# Designing a nanobody against a UPF0235 protein

The target is the UPF0235 protein ENW02_01450 from a Candidatus Woesearchaeota archaeon, possibly one domain of it: MKIVTVKIKPNASETKILSQNENKLEVAVAAPPEQNKANIELLKFLTKHFKSKVKIIRGLHSREKIIKID

The starting nanobody is: DVQLVESGGGLVNPGGSLRLSCAASGRTFSKSEMGWFRQAPGKEREFVVAIYKNLVMGDAVSLEGRFTISRDNAKNTVYLQINSLRPEDTAVYYCASRLKPGSGRADSPSSYDYWGQGTLVTVSS

This is the structural model for those sequences.
């Protein structure tokens, strides 16, 4: 179980990790920031990347989010 | 059409736990975005947590891991496990669904297409 801070850059051409350290990720997200679309795309991407369940636990409407990784 | 039926509410002592269930009917359960909301007496409806497939979306630091959403696709059911219950958790808890994931904010009640009638949780001393 791990908590990370994720800063997103929405409206990208593809979803990918831009930078990473132990406690922080910066992720380009291929979706608009509104209407939960970026959140769903981010969580799909991180689930595959970490091969674990991931959850947004804070920052639902913010470009800086707190993510719990199981 | 989707019908949602909540259950599992009741009267509990502070510090107790409840598991709420939301049974969904309809062929598209596995593709639906599901949310839990609650409404305390005299207050506006409050977002608790949402789930799409296994993707969980919360935004309430005050809930601090006391509320856990899960789903069982074989039973077309979403659960809300509530631990360390407090009097301020007293509310009617509602399950809601949206057929098009990402078609609205997870925490906006007006963006959900279907609603259950609610199950009452009362926390007393």
């Amino acid at each position: 179980m791990k908590i990370v801070t994720v800063k997103i850059k929405p409206n990208a051409s593809e979803t990918k990790i831009l930078s990473q350290n132990e406690n922080k990720l910066e992720v380009a997200v291929a979706a608009p920031p509104e209407q939960n679309k970026a959140n769903i795309e981010l969580l799909k991407f991180l689930t595959k990347h970490f091969k674990s369940k991931v959850k947004i636990i804070r920052g639902l409407h913010s470009r800086e989010k707190i993510i719990k990784i199981d | 059409d989707v019908q949602l039926v909540e259950s599992g509410g009741g009267l509990v002592n502070p510090g107790g736990s409840l598991r709420l269930s939301c049974a969904a009917s309809g062929r598209t359960f596995s593709k639906s975005e599901m949310g839990w909301f609650r409404q305390a007496p005299g207050k506006e409806r409050e977002f608790v947590v949402a789930i799409y497939k296994n993707l969980v979306m919360g935004d309430a630091v005050s809930l601090e891991g006391r509320f856990t959403i899960s789903r069982d696709n074989a039973k077309n059911t979403v659960y809300l496990q509530i631990n360390s219950l407090r009097p301020e958790d007293t509310a009617v808890y509602y399950c809601a669904s949206r057929l098009k994931p990402g078609s609205g904010r997870a925490d906006s009640p007006s963006s959900y297409d279907y609603w259950g009638q609610g199950t009452l949780v009362t926390v007393s001393s």

The site spans the target's Glu34–Gln35 loop, a helix carrying Asn36, Lys37, Ile40, Leu43 and Lys44, and a strand through Lys55–Arg58 that leads into a loop bearing Leu60 and His61. The binder's CDR2 lies along the strand and helix, while CDR3 reaches Leu60 and His61.

Every structure and outcome here is computed, and no binding has been measured. Each mutant is compared with its parent, the best design so far. Substitutions are always in the binder, whose residues are numbered sequentially rather than by an antibody scheme.

## The CDR2 and CDR3 contacts

What does Val56→Ile/Gly102→Ala/Arg105→Ile do? The combination is expected to hurt badly. In the parent, Val56 in CDR2 rests against target Lys55 and shares a backbone hydrogen bond with target Ile56. In CDR3, Gly102 grazes the start of the helix and Arg105 leans on target His61. The mutant cannot be placed reliably, and no single substitution can be blamed.

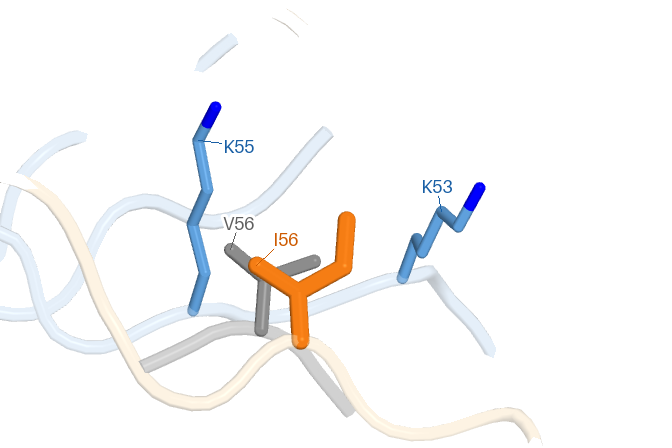
Val56→Ile near target Lys53 and Lys55, with the old side chain gray, the new one orange and target residues blue. Dashes in these pictures mark polar contacts in a single prediction; some don't hold up in repeat predictions, and the text doesn't count them.

How does Asp59→His fare in CDR2? It too is expected to hurt severely. Asp59 lies against target Leu60, whereas the histidine mutant has no trustworthy binding mode. A bulkier ring may fit this spot poorly, or the negative charge may matter.

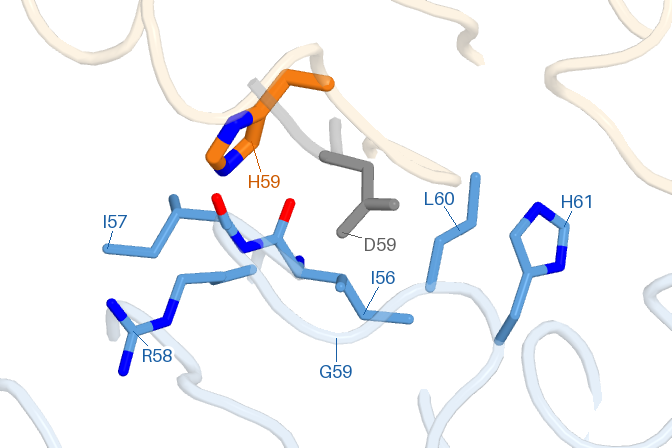
Asp59→His, overlaid on the parent's pose, by target Ile56 through His61.

What about Gly104→Thr in CDR3? This is expected to hurt. The glycine only brushes target Gln35 and Asn36, yet replacing it leaves the docking uncertain. Threonine's branched side chain may restrict a backbone shape that the loop needs.

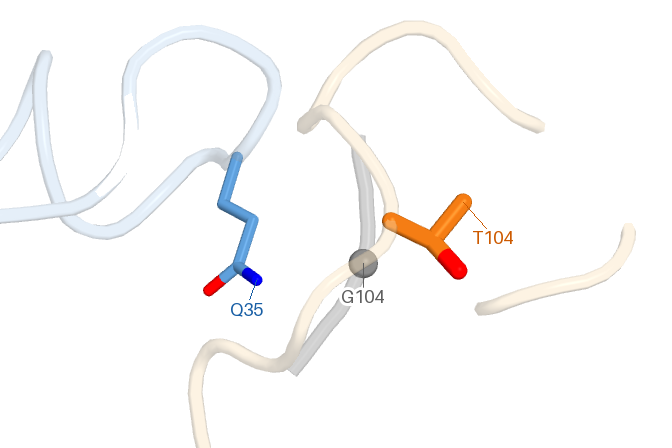
Gly104→Thr beside target Gln35.

And Asp107→Tyr, farther along CDR3? It is expected to hurt a great deal. Asp107 touches target Leu60 and His61 and hydrogen-bonds to the histidine. No dependable complex emerges with tyrosine, whose long ring probably cannot reproduce that short polar contact.

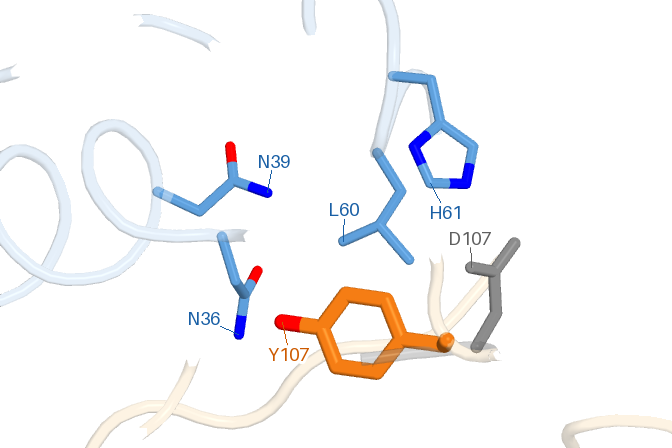
Asp107→Tyr, overlaid on the parent's pose, with target Asn36, Asn39, Leu60 and His61.

## Around the target's Leu60 and Lys55

What happens with Arg105→Tyr? The substitution is expected to help, and this mutant becomes the parent. Arginine meets only target His61. Tyrosine keeps that contact, adds Glu34, Gln35, Asn36 and Leu60, and hydrogen-bonds to the backbone of target Pro33. A broad, flat ring seems well suited to spanning the two target loops.

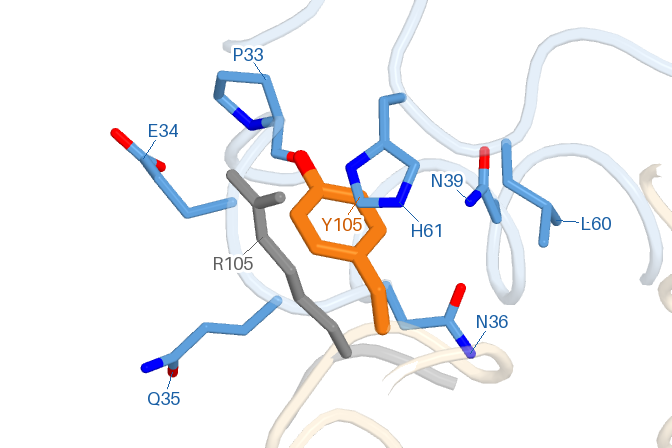
Arg105→Tyr among target Pro33 through Asn36, Asn39, Leu60 and His61.

How does the interface take Met57→Trp in CDR2? This one is expected to hurt heavily. Met57 nestles against target Leu43 and Leu60, while the tryptophan mutant finds no convincing position. A flexible chain can follow the shape of this hydrophobic patch, for which a rigid double ring is probably too large.

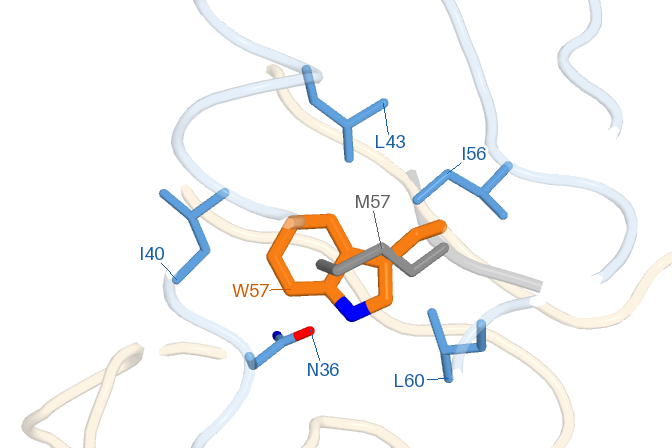
Met57→Trp with target Asn36, Ile40, Leu43, Ile56 and Leu60.

What does Val56→Ile do by itself? It is expected to hurt. Isoleucine keeps both the contact with target Lys55 and the backbone bond to target Ile56, so the contacts do not explain the decline.

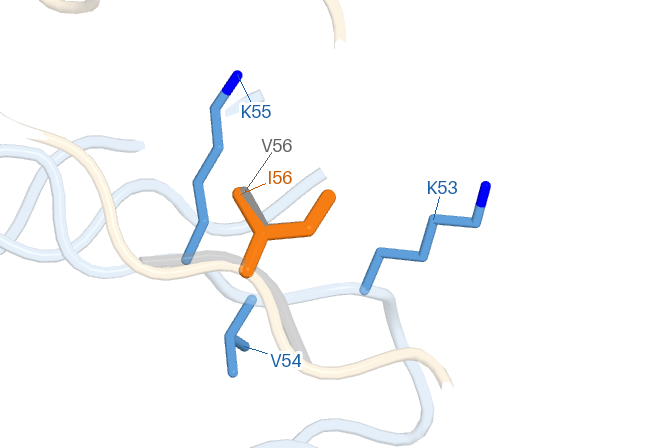
Val56→Ile alongside target Lys53, Val54 and Lys55.

Does removing a hydroxyl, with Tyr105→Phe, matter? Little difference is expected, and tyrosine stays. Phenylalanine loses the hydrogen bond to target Pro33 but retains the other contacts, which suggests that the ring supplies most of the benefit.

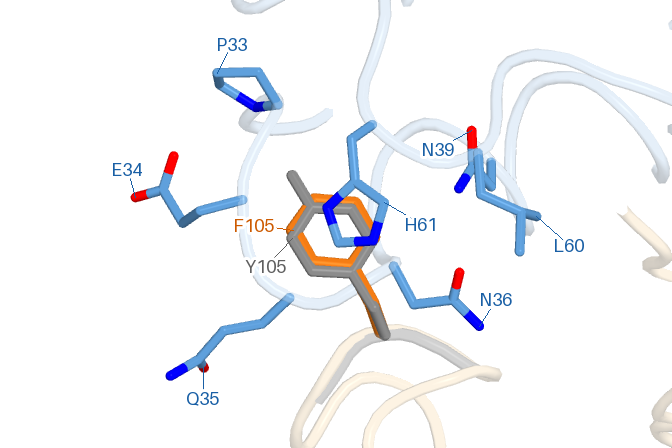
Tyr105→Phe among target Pro33 through Asn36, Asn39, Leu60 and His61.

## Around the target's Asn36

What comes of Glu33→Leu in CDR1? It is expected to help, and it is carried forward. Glutamate hydrogen-bonds to target Asn36, which leucine hardly reaches, but the backbone of binder Pro101 now bonds to Asn36 instead. Removing the charged group may let CDR3 settle around the asparagine.

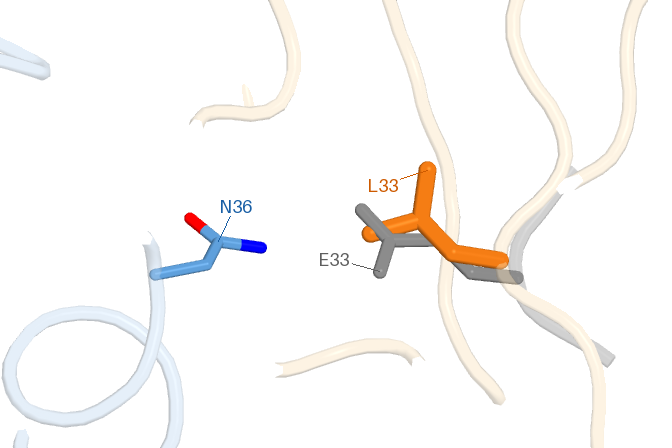
Glu33→Leu next to target Asn36.

How does Ala106→Ser do in CDR3? Serine is expected to hurt. Alanine lightly touches target Asn36 and Leu60, and serine adds a hydrogen bond to Asn36. The extra bond may not repay the cost of taking a hydroxyl out of water next to a leucine.

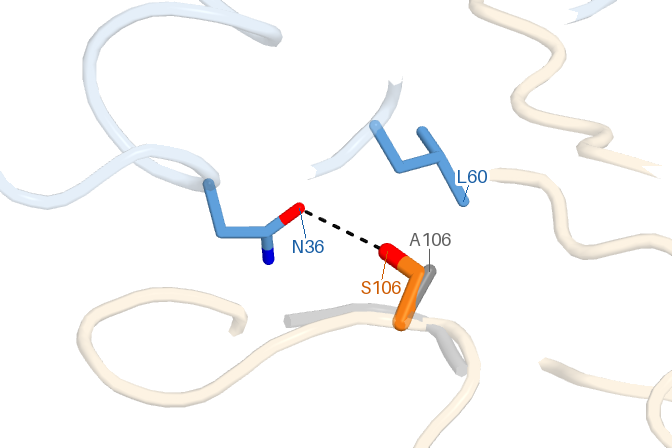
Ala106→Ser near target Asn36 and Leu60.

What about Ala106→Ile? It is expected to hurt much more. Alanine's light contacts give way to a complex that cannot be modelled with confidence. Isoleucine suits target Leu60 chemically, but the space is probably too tight for it.

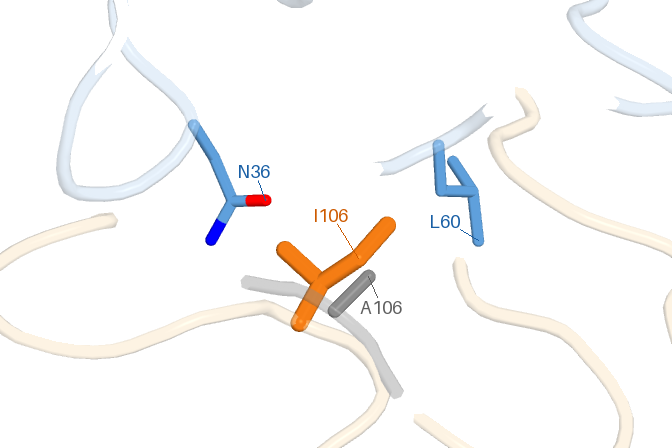
Ala106→Ile near target Asn36 and Leu60.

And Ala106→Pro? This is expected to be roughly neutral, so alanine remains. Proline sits more firmly against target Leu60. Binder Ser103 gains contact with target Gln35, Gly104 forms a backbone bond with it, and Tyr105 meets target Asn36, but Pro101 loses its bond to Asn36. Together, the three mutants suggest that position 106 prefers something compact and nonpolar.

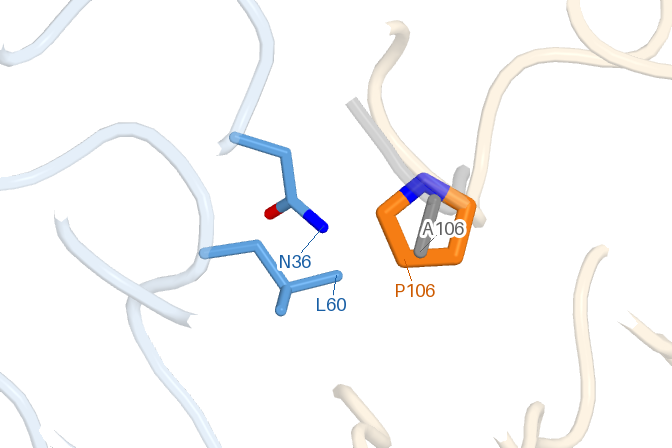
Ala106→Pro near target Asn36 and Leu60.

## The strand edge and the helix

What is the effect of Gly58→Asn/Asp59→Gln/Tyr105→Ile? The set is expected to hurt sharply. In the parent, Gly58 in CDR2 makes a backbone bond with target Ile56, Asp59 touches target Leu60, and Tyr105 covers target Gln35, Leu60 and His61. The mutant's placement is unreliable. Losing the aspartate or the ring could matter, but their effects cannot be separated.

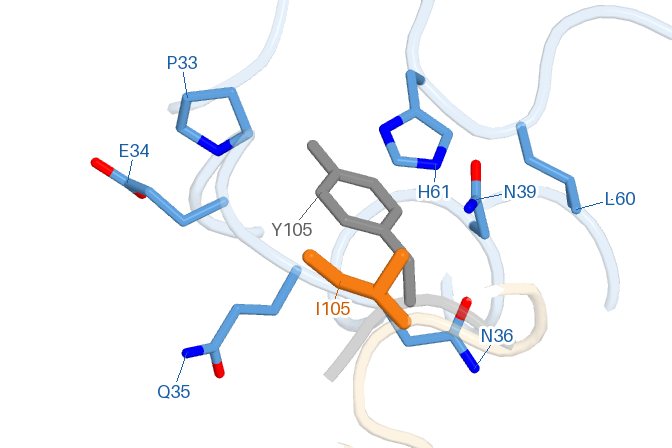
Tyr105→Ile, overlaid on the parent's pose, with target Pro33 through Asn36, Asn39, Leu60 and His61.

How about Gly58→Pro/Asp59→Ile/Asp107→Thr? These are also expected to hurt greatly, leaving no credible docking. Proline lacks the backbone NH that glycine can offer the target strand, and both aspartates beside target Leu60 are gone, including the partner of His61. Any of these changes could contribute.

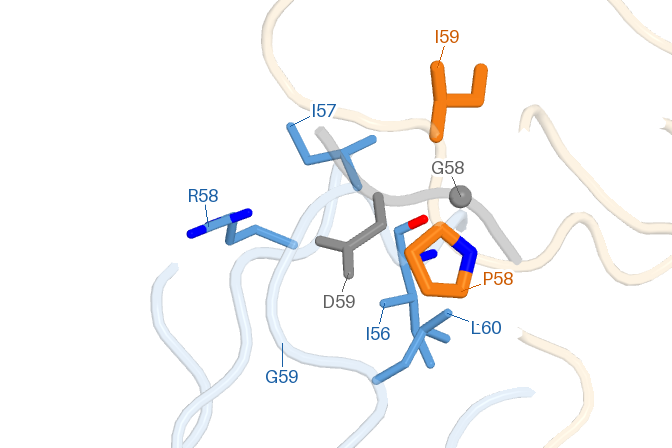
Gly58→Pro/Asp59→Ile, overlaid on the parent's pose, along target Ile56 through Leu60.

What does Gly102→Phe bring to CDR3? It is expected to hurt badly. Glycine skims target Gln35, Asn36, Lys37 and Ile40, and with phenylalanine the binder has no well-defined position. The loop probably passes too close to the helix to accommodate a ring.

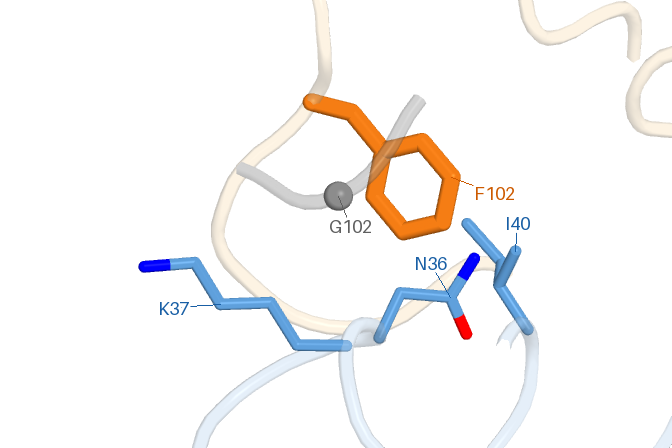
Gly102→Phe, overlaid on the parent's pose, by target Asn36, Lys37 and Ile40.

What about Gly58→Met? Methionine is expected to help and joins the parent. The backbone bond to target Ile56 persists, while two framework residues gain contacts, Val61 with target Ile57 and Glu64 with target Lys55. Methionine favors an extended backbone more than glycine does, so it may steady the pairing with the target strand.

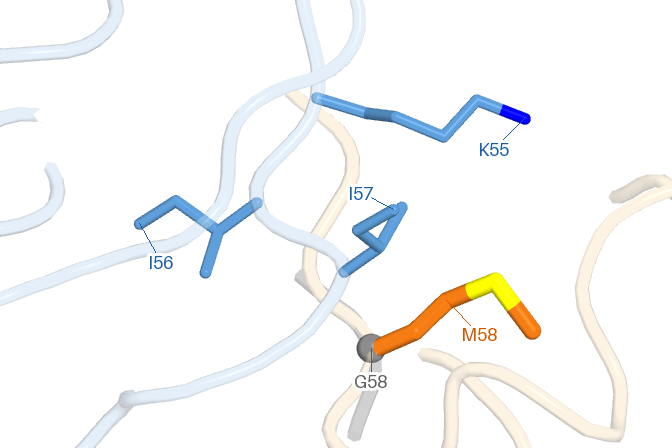
Gly58→Met beside target Lys55, Ile56 and Ile57.

How does Tyr52→Ser fare in CDR2? It is expected to hurt severely. Tyrosine lies against target Ile40, and the serine mutant cannot be docked with any assurance. Serine is probably too short and polar to cover that hydrophobic part of the helix.

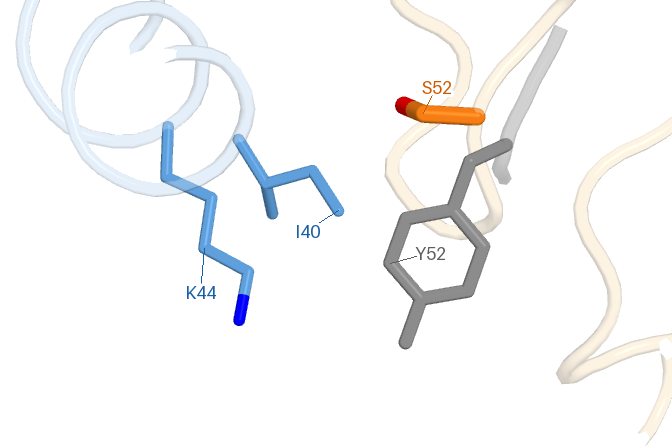
Tyr52→Ser, overlaid on the parent's pose, near target Ile40 and Lys44.

What does Val56→Ile do in this parent? Essentially no change is expected, and valine is kept. Position 56 holds its contacts with target Lys55 and Ile56, though binder Glu64 loses touch with Lys55. The substitution's effect appears to depend on the surrounding sequence.

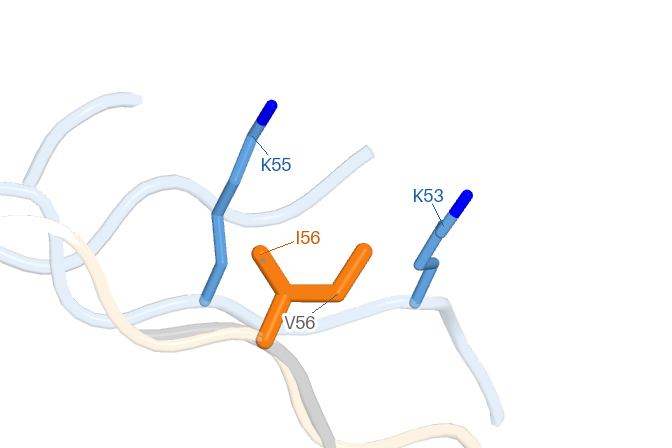
Val56→Ile near target Lys53 and Lys55.

And Val56→Ile/Arg98→Leu/Ser103→Met? Together they are expected to help, and all three are kept. Position 56 retains its contacts. In CDR3, Leu98 only grazes target Asn36, as arginine does, and Met103 adds a light touch on target Lys37 to serine's on Gln35.

Elsewhere, the backbones of binder Gly102 and Gly104 gain hydrogen bonds to target Lys37 and Asn36 respectively, and binder Leu55 reaches target Ile40. Binder Met57 loses contact with target Leu43, and Tyr105 with target Leu60. Since Val56→Ile alone is neutral here, the gain probably involves one or both CDR3 substitutions, perhaps by reshaping the loop.

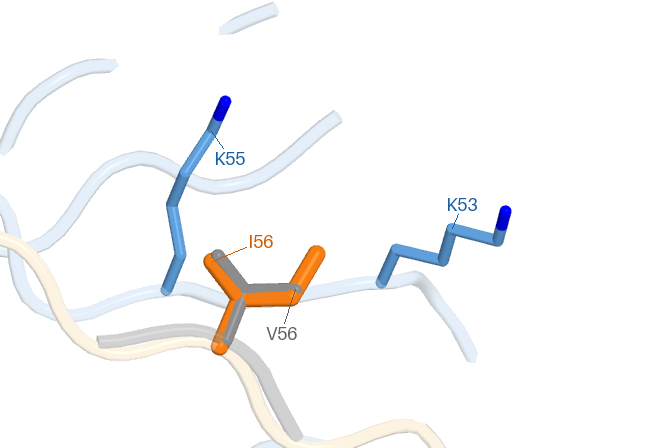
Val56→Ile, one of this mutant's three substitutions, near target Lys53 and Lys55.

## What the target wants

That last mutant is the best overall. It carries Glu33→Leu/Val56→Ile/Gly58→Met/Arg98→Leu/Ser103→Met/Arg105→Tyr, has a confidently modelled interface, and is predicted to be far better than the start.

Its sequence is: DVQLVESGGGLVNPGGSLRLSCAASGRTFSKSLMGWFRQAPGKEREFVVAIYKNLIMMDAVSLEGRFTISRDNAKNTVYLQINSLRPEDTAVYYCASLLKPGMGYADSPSSYDYWGQGTLVTVSS

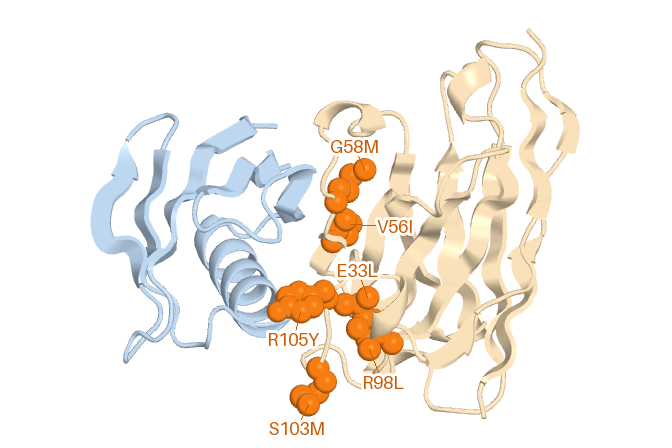
The final complex, with the target pale blue, the binder pale orange and the side chains that differ from the start as orange spheres.

Along the target strand, the predictions favor backbone pairing, with binder Ile56 and Met58 bonding to target Ile56, and binder Ala60 to target Ile57. Methionine is preferred to glycine at 58, and framework Glu64 forms salt bridges with target Lys55 and Lys68. The target's hydrophobic surface takes fitted side chains: binder Tyr52 and Leu55 on the helix, and Phe47 and Met57 on Leu60.

Near target Leu60 and His61, the predictions favor aspartates at binder positions 59 and 107 and an aromatic ring at 105. Target Asn36 and Lys37 are served mainly by CDR3 backbone bonds, with glycines at 102 and 104, alanine or proline at 106, and leucine preferred to glutamate at 33.

They disfavor added bulk at 57, 102, 104 and 106, shrinking Tyr52, and replacing either aspartate with a ring. An added side-chain hydrogen bond to Asn36 is no guarantee of improvement, and leaving room for the binder's backbone to approach it appears to count for more.